Mutating a minibinder against ribosomal RNA large subunit methyltransferase H

The target was ribosomal RNA large subunit methyltransferase H from Aeromonadales, an enzyme that methylates bacterial ribosomal RNA.

Target sequence: MKILVIAVGTKMPSWVNEGINEYVKRMPAHIKLVFKEIEADKRGGRDSEERSMQREGRDIIAAIPKKSLVIALDEHGKEHTSMELAKKIASWQSCSMDITLLIGGPNGLSAECKAMAQELWSLSKLTLPHPLVRVFLAETIYRAWSIDAGLPYHRE

The starting design was a helical minibinder of 81 residues: SGELEARVELFMEGIERRFRLLADDPAYARRWAMRAAKNFAREYVRRYLGEGLSPEERRRARRALERRLEREIERLMERFR

Structure prediction before any mutation:
């Protein structure tokens, strides 16, 4: 099973990549967690923000693998407990399903890009900076798998 | 309606790209594309039309956009037969 995270933004600080890798290296051999970065569009202005989202969305859509379940991270998405996510991971493993998660840039995901997702998730009601969202997502996935696997990592 | 037309064009470009990747399973590709069309119509109305229209007008606009996108998807499918 492959879990691909497509995230807008390159040149992350080293602590972000180290944080992500801490959880990627702990994933079991049969679950491949991979991050792919899309270059952020750096044009300014409010009209430019919409066009930046559209260009980023085009690149995201092009990067989505064949027949993966597409999940967009969105503030209006469904919140899940760690137990609920553990059940989803168990189901995905039993079906050998590939997953693609989308993380938009500073302006979010375009309407076109979000429309490609089968599910919308919200990781937190708190506003989080984009670099931290990546680390948080990696930890969230590992925690859900560890619960399903019965490991002592996150009993609380 | 230049803004709507530009967004519909981008959406359909994305749909067509996915169709090429899913060409070996056209029934799946169709179901996915029709769901994406409904999602796009809902997102478009929510983001860009919500404050300018009554709830009933929003529903009509959403349904009209859905039907348009469904027709465009059907035409796209004819090209992949």

The site spanned two target helices and nearby loops. One helix presented E50, Q54, R58 and I61 and led into a loop containing I64, P65 and the positively charged K66 and K67. The other presented the nonpolar A111, A115 and M116 beside the charged E112 and K114. The binder met this surface with its first two helices and the loop between them.

Each step mutated the baseline, meaning the best design up to that point, and was compared with it. Nothing was measured in a laboratory: all structures and outcomes came from computation.

1. R18→D, in the binder's first helix, was predicted to bind much more weakly and was dropped. The arginine had hydrogen-bonded to the backbone of target I64 and P65, whereas the variant could not be placed reliably on the target. Aspartate is short and negatively charged, so it probably could not replace a long side chain that donates hydrogen bonds to backbone carbonyls.

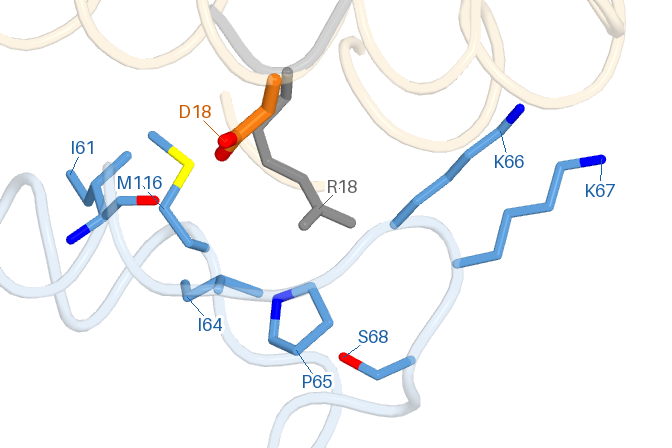
R18→D overlaid on the baseline's pose near target I64 and P65, with the old side chain in gray, the new one in orange and target residues in blue. Only one of the repeated predictions is pictured each time, with dashes for its possible hydrogen bonds; the text follows the consensus of the predictions, so the two can differ.

2. L10→Q, also in the first helix, was disfavored by the calculation and set aside. Leucine had rested against target Q54 and E112. Glutamine kept those contacts, reached target R58 and hydrogen-bonded to the Q54 backbone, while binder R47 left target A111 and formed a salt bridge with target E50. The cost of stripping water from a polar amide may have outweighed the new bonds.

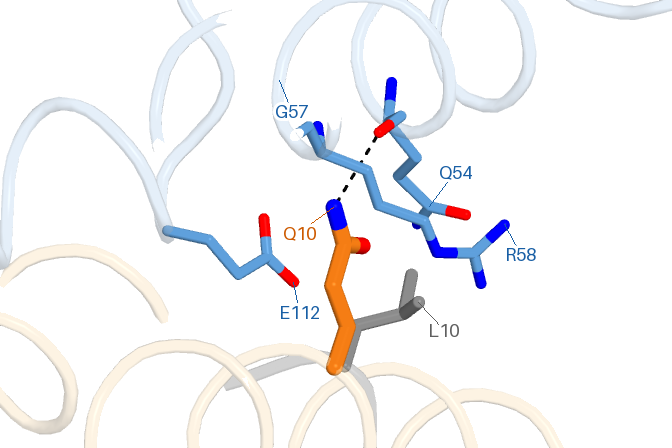
L10→Q beside target Q54, R58 and E112.

3. With R18→V, the design was expected to be a far weaker binder, and the baseline stayed unchanged. Again no dependable binding arrangement emerged. Valine is uncharged, which suggested that the trouble at this position went beyond aspartate's charge to the loss of arginine's reach and hydrogen bonds.

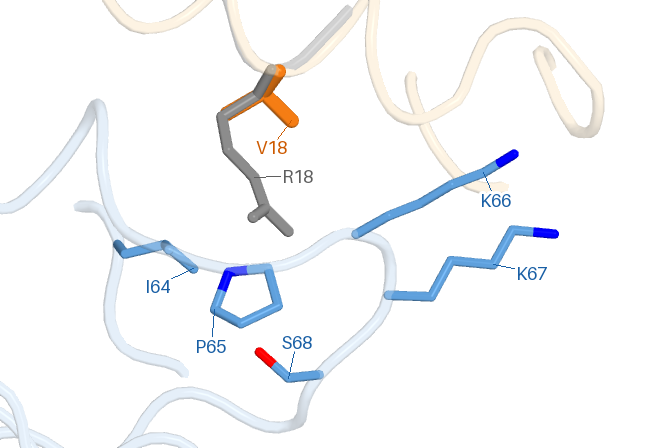
R18→V overlaid on the baseline's pose, next to the target loop from I64 to S68.

4. F40→Y, in the second helix, was predicted to bind more tightly and became the baseline. The ring still lay against target A111, E112 and A115, and its new hydroxyl hydrogen-bonded to E112. Binder L10, F11 and R18 also gained contacts with target R58, E112 and I61, respectively. The benefit may have come from the added bond, the closer fit of the first helix, or both.

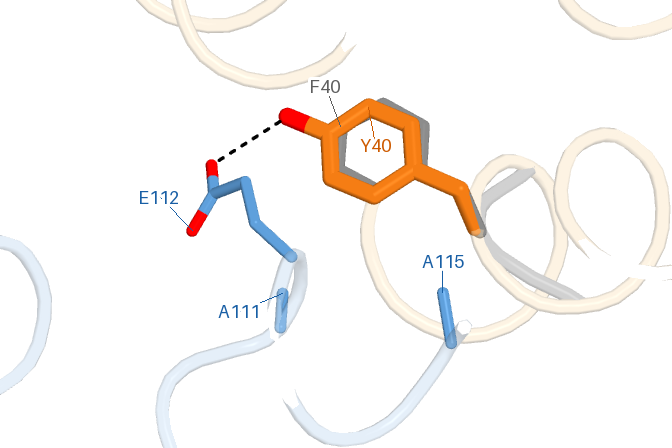
F40→Y with target A111, E112 and A115.

5. The calculation disfavored R47→E, in the second helix, and it was not kept. Arginine had hydrogen-bonded to the backbone of target L109 and touched A111, despite lying near the positive target K114. Glutamate made a salt bridge with K114 but gave up those contacts, and binder N39 lost its hydrogen bond to target A115. Pairing the charges was apparently worth less than the interactions it displaced.

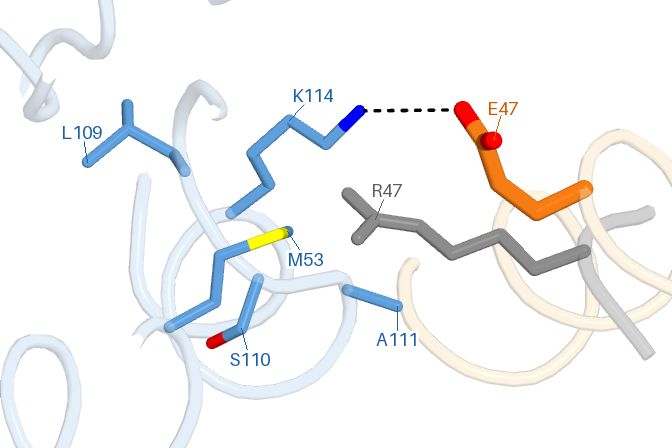
R47→E near target L109, A111 and K114.

6. D24→L in the first loop, combined with Y28→N, R35→N and N39→R in the second helix, was predicted to bind much more weakly and was discarded. Binder D24's salt bridge to target K66 disappeared, as did the contacts of binder Y28 with target K67 and binder R35 with target Q118. The new R39 still hydrogen-bonded to the backbone of target A115 and A117, but binder R18 slipped away from target I61 and I64. These losses probably added up, and no single mutation could be blamed.

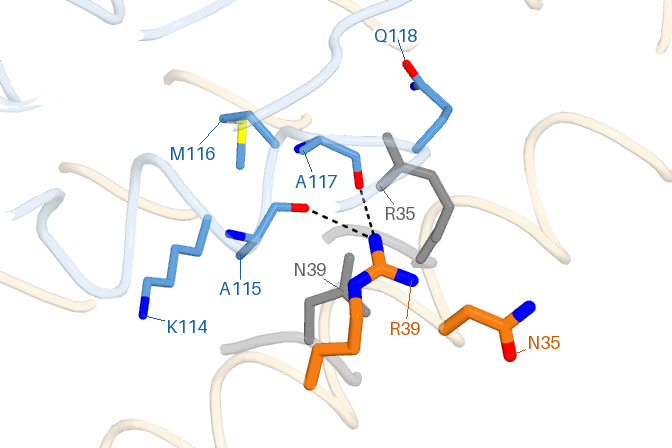
N39→R and R35→N alongside target residues K114 to Q118.

7. L22→E, late in the first helix, was favored by the calculation and carried forward. Leucine had touched only target K67. Glutamate lay against both K66 and K67 and hydrogen-bonded to the K67 backbone, while binder L21 also reached K66. An acidic residue is plausible beside lysines, but no salt bridge appeared, so fuller contact with the loop may have been what helped.

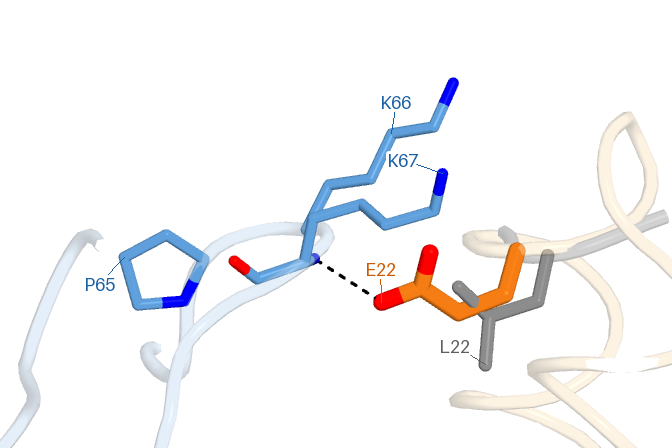
L22→E beside target P65, K66 and K67.

8. I15→V, in the first helix, left predicted binding about the same, so isoleucine stayed. Valine, smaller by a methyl group, only grazed target M116, on which isoleucine had rested. That contact seemed to tolerate some loosening.

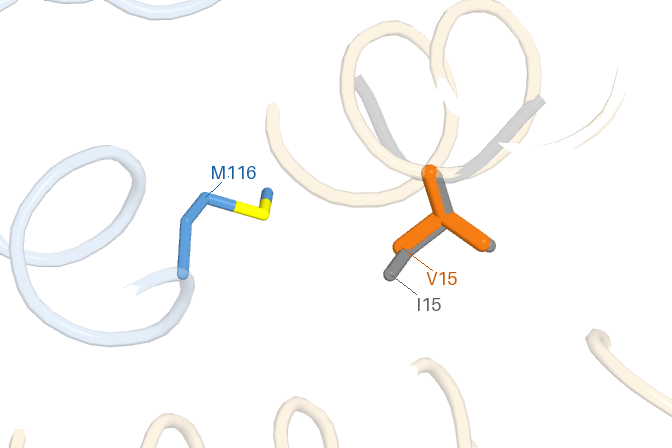
I15→V next to target M116.

9. G50→A, in the loop after the second helix, was neither favored nor disfavored by the calculation and was not adopted. Neither residue made lasting contact with the target, and the loop apparently had room for a methyl group.

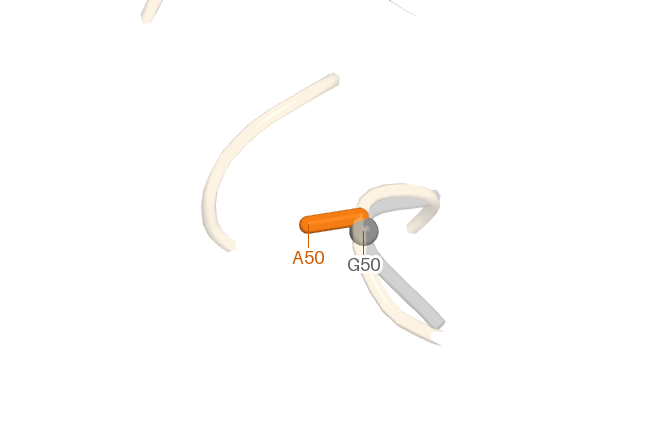
G50→A, with no target residue near enough to draw.

10. E9→R and G14→L in the first helix, together with W32→F and K38→R in the second, gave a design expected to be a stronger binder, and it became the baseline. Glycine had only brushed target I61 and M116, whereas leucine settled against target R58 and E112. Binder R18 gained a hydrogen bond to the target I61 backbone, and binder R47 reached target S110. Binder positions 11 and 32 lost contact with target M116, while 9 and 38 remained off the interface. Leucine adds packing surface and favors a helix more than glycine does, making it a plausible contributor, but its effect was not isolated.

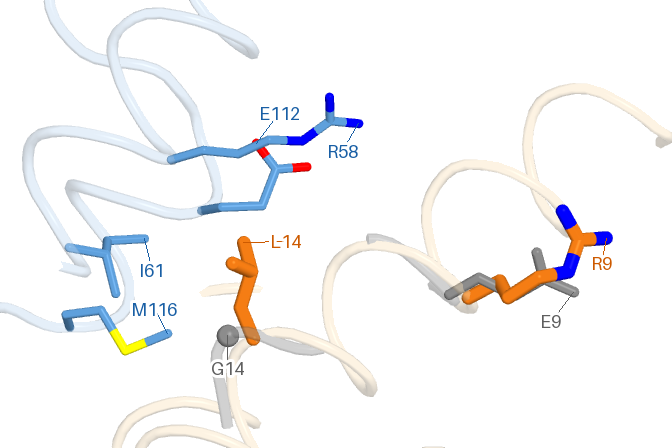
G14→L and E9→R, shown with target R58, I61, E112 and M116.

11. After E22→V, the design was predicted to bind about as tightly as before, and glutamate was retained. Valine lost the hydrogen bond to the target K67 backbone but still lay against K66 and K67. On this baseline, neither that bond nor the negative charge appeared essential.

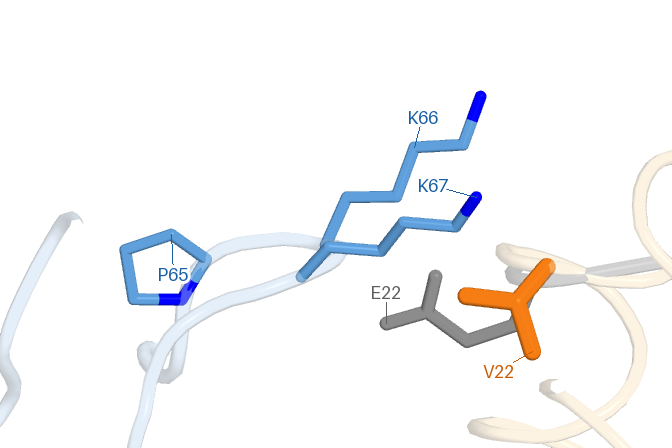
E22→V beside target P65, K66 and K67.

12. L10→H and R18→K in the first helix, with A36→G and R47→F in the second, were strongly disfavored by the calculation and dropped. Lysine kept the positive charge but lost arginine's hydrogen bonds to the backbone of target I61, I64 and P65. Phenylalanine likewise lost the bond to target L109, histidine no longer touched target R58, and glycine may have loosened its helix. The result was consistent with a need for arginine's branched hydrogen-bonding group, although the mutations could not be separated.

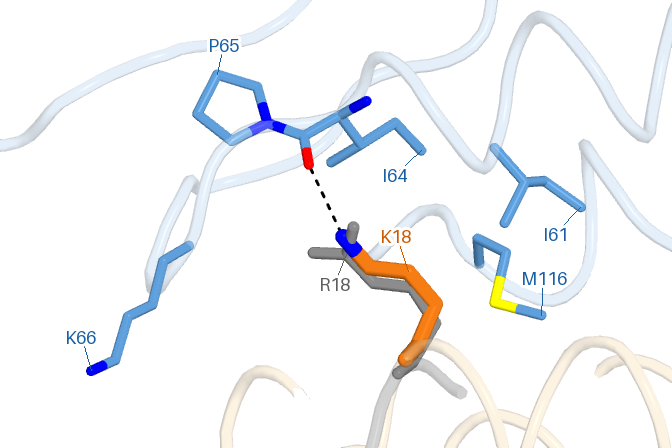
R18→K near target I61, I64 and P65.

13. The combination of R7→Q, F11→E and E22→T in the first helix with E43→D in the second was expected to be a much weaker binder and was not kept. No trustworthy pose was found, leaving only the old contacts as clues. Binder R7 and E43 had formed salt bridges with target E50 and K114, respectively, and binder F11 had leaned on target E112. Removing or shortening those bridging side chains while placing an acid near E112 could have undermined the interface.

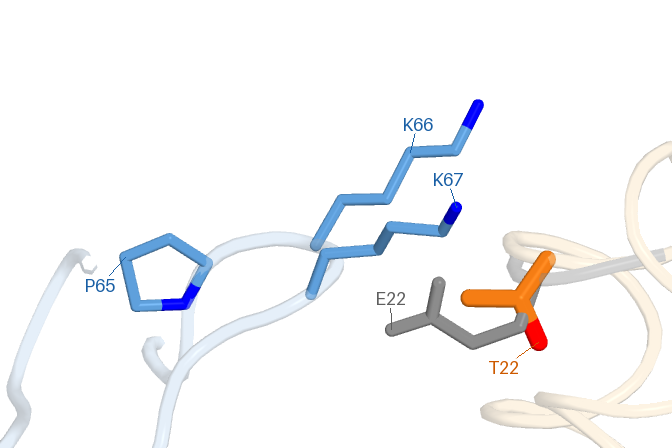
E22→T overlaid on the baseline's pose, with target P65, K66 and K67.

14. I15→V, E22→L, N39→Y and Y40→F, spread over the first two helices, were together predicted to bind far more weakly, and the baseline held. The modelled binder moved to another surface, with its new aromatic residues against target W15, L128, P129, P131 and L132. Binder N39's hydrogen bonds to the backbone of target A115 and A117 were gone. Reversing two earlier gains probably contributed, as may the bulk of tyrosine at position 39; I15→V alone had been neutral.

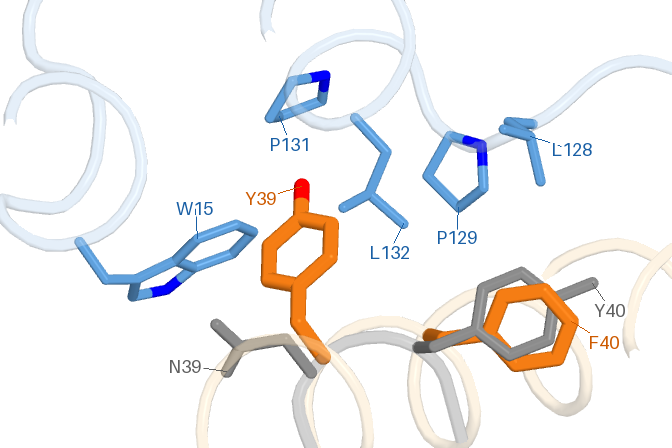
N39→Y and Y40→F near target W15, L128, P129, P131 and L132, with the baseline overlaid on the variant's pose.

15. L14→I, R18→Y and E22→Y in the first helix, plus Y40→M in the second, were heavily disfavored by the calculation and set aside. Binder Y18 touched target I61 and M116 but made none of arginine's backbone hydrogen bonds. Methionine kept the packing at position 40 without the bond to target E112, isoleucine shifted from target R58 toward I61 and M116, and binder Y22 preserved the loop contacts. Given the earlier single mutations, losing R18 was a likely part of the cause.

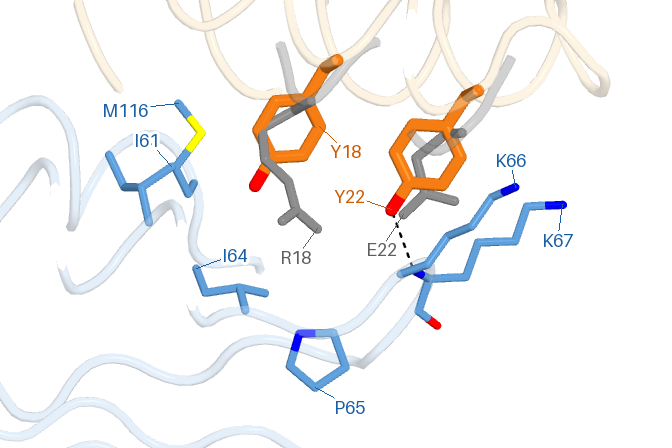
R18→Y and E22→Y with target I61, K66, K67 and M116.

16. With L10→E, R18→W and E22→M in the first helix and R47→D in the second, the design was expected to be a far weaker binder and was discarded. It relocated in the model, placing binder W18 among target W15, G19, Y23 and V135 and leaving binder D47 without a stable partner. Removing both backbone-binding arginines probably helped release the original site, and the contacts made elsewhere did not compensate.

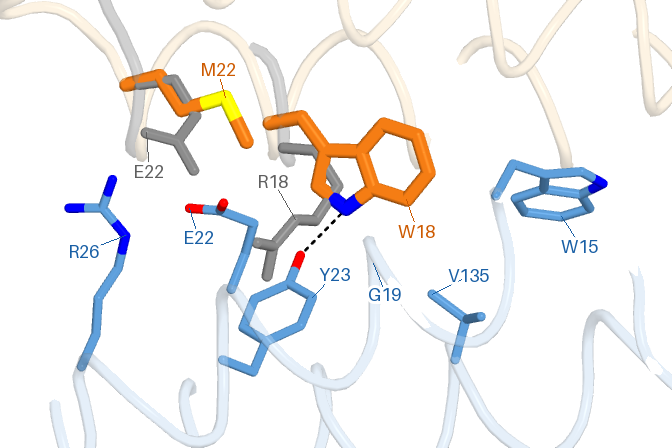
R18→W and E22→M near target W15, E22, Y23 and V135, with the baseline overlaid on the variant's pose.

17. L10→A, in the first helix, made little difference to predicted binding, and leucine stayed. Alanine gave up the packing against target Q54 and E112 and scarcely reached R58, while binder Y40 lost its hydrogen bond to target E112. The contacts did not explain why this cost so little. The result suggested that glutamine's penalty in step 2 came from what it introduced, and that the Y40 bond was dispensable here.

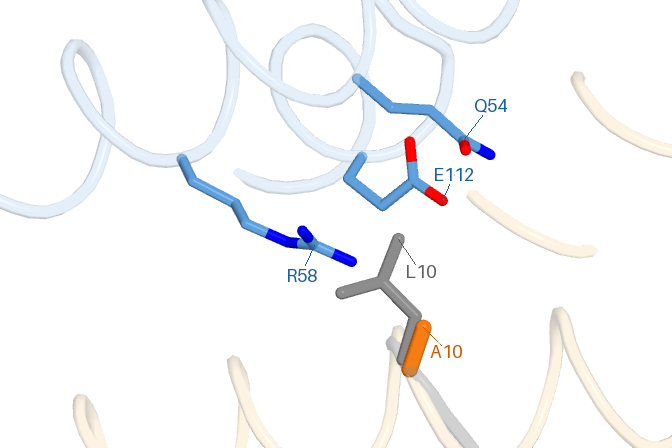
L10→A beside target Q54, R58 and E112.

18. F19→Y in the first helix, L53→M in a loop, and E70→R and F80→Y in the third helix were together predicted to bind about as well as the baseline and were not adopted. None of these positions engaged the target steadily before or after, which fitted the lack of change.

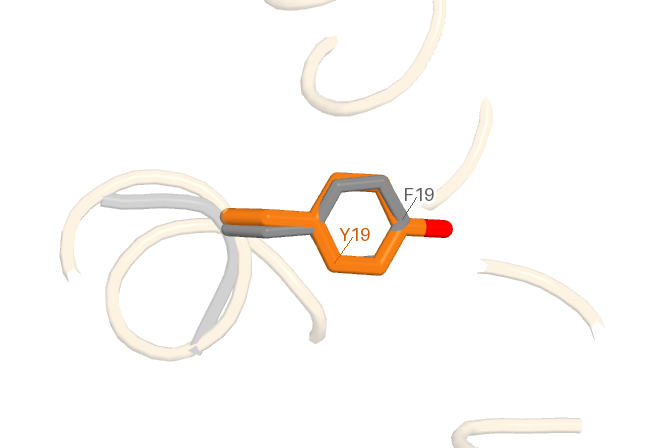
F19→Y, with no target residue close enough to show.

The best design overall was the baseline set in step 10, carrying E9→R, G14→L, L22→E, W32→F, K38→R and F40→Y. It was predicted to bind much more tightly than the starting design, and its interface was modelled with confidence.

Final sequence: SGELEARVRLFMELIERRFRLEADDPAYARRFAMRAARNYAREYVRRYLGEGLSPEERRRARRALERRLEREIERLMERFR

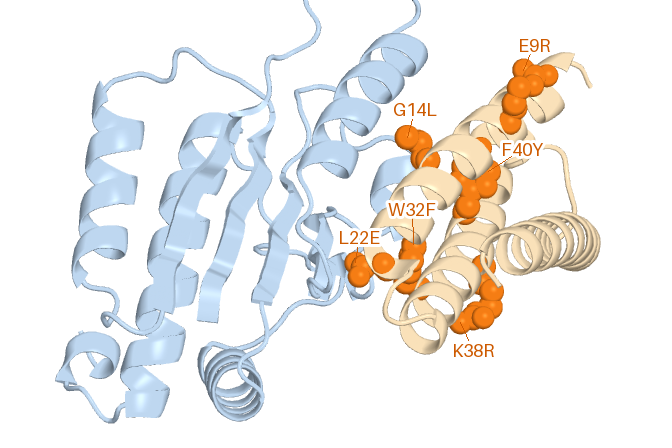
The whole final complex, with the target in pale blue, the binder in pale orange and side chains that differ from the start as orange spheres.

Against this target, the predictions most clearly favored arginine at binder position 18, where it hydrogen-bonded to the backbone of target I61, I64 and P65. Every design that replaced it was strongly disfavored. Arginine was also preferred to glutamate at binder position 47, by the target L109 backbone, and tyrosine to phenylalanine at position 40, over target A111, E112 and A115. At binder position 22, glutamate and valine served similarly against target K66 and K67.

Evidence for other positions came only from combined mutations. The favored design had nonpolar binder F11 and L14 against target E112, binder N39 bonded to the backbone of target A115 and A117, and binder Y28 and R35 against target K67 and Q118. Its R7, D24 and E43 formed salt bridges with target E50, K66 and K114, respectively. By contrast, single mutations showed that binder positions 10 and 15 accepted smaller nonpolar residues with little predicted change.

The calculations argued against glutamine at position 10, against removing several contacts around the rim at once, and against trading hydrogen bonds to the target's backbone for a salt bridge or extra bulk.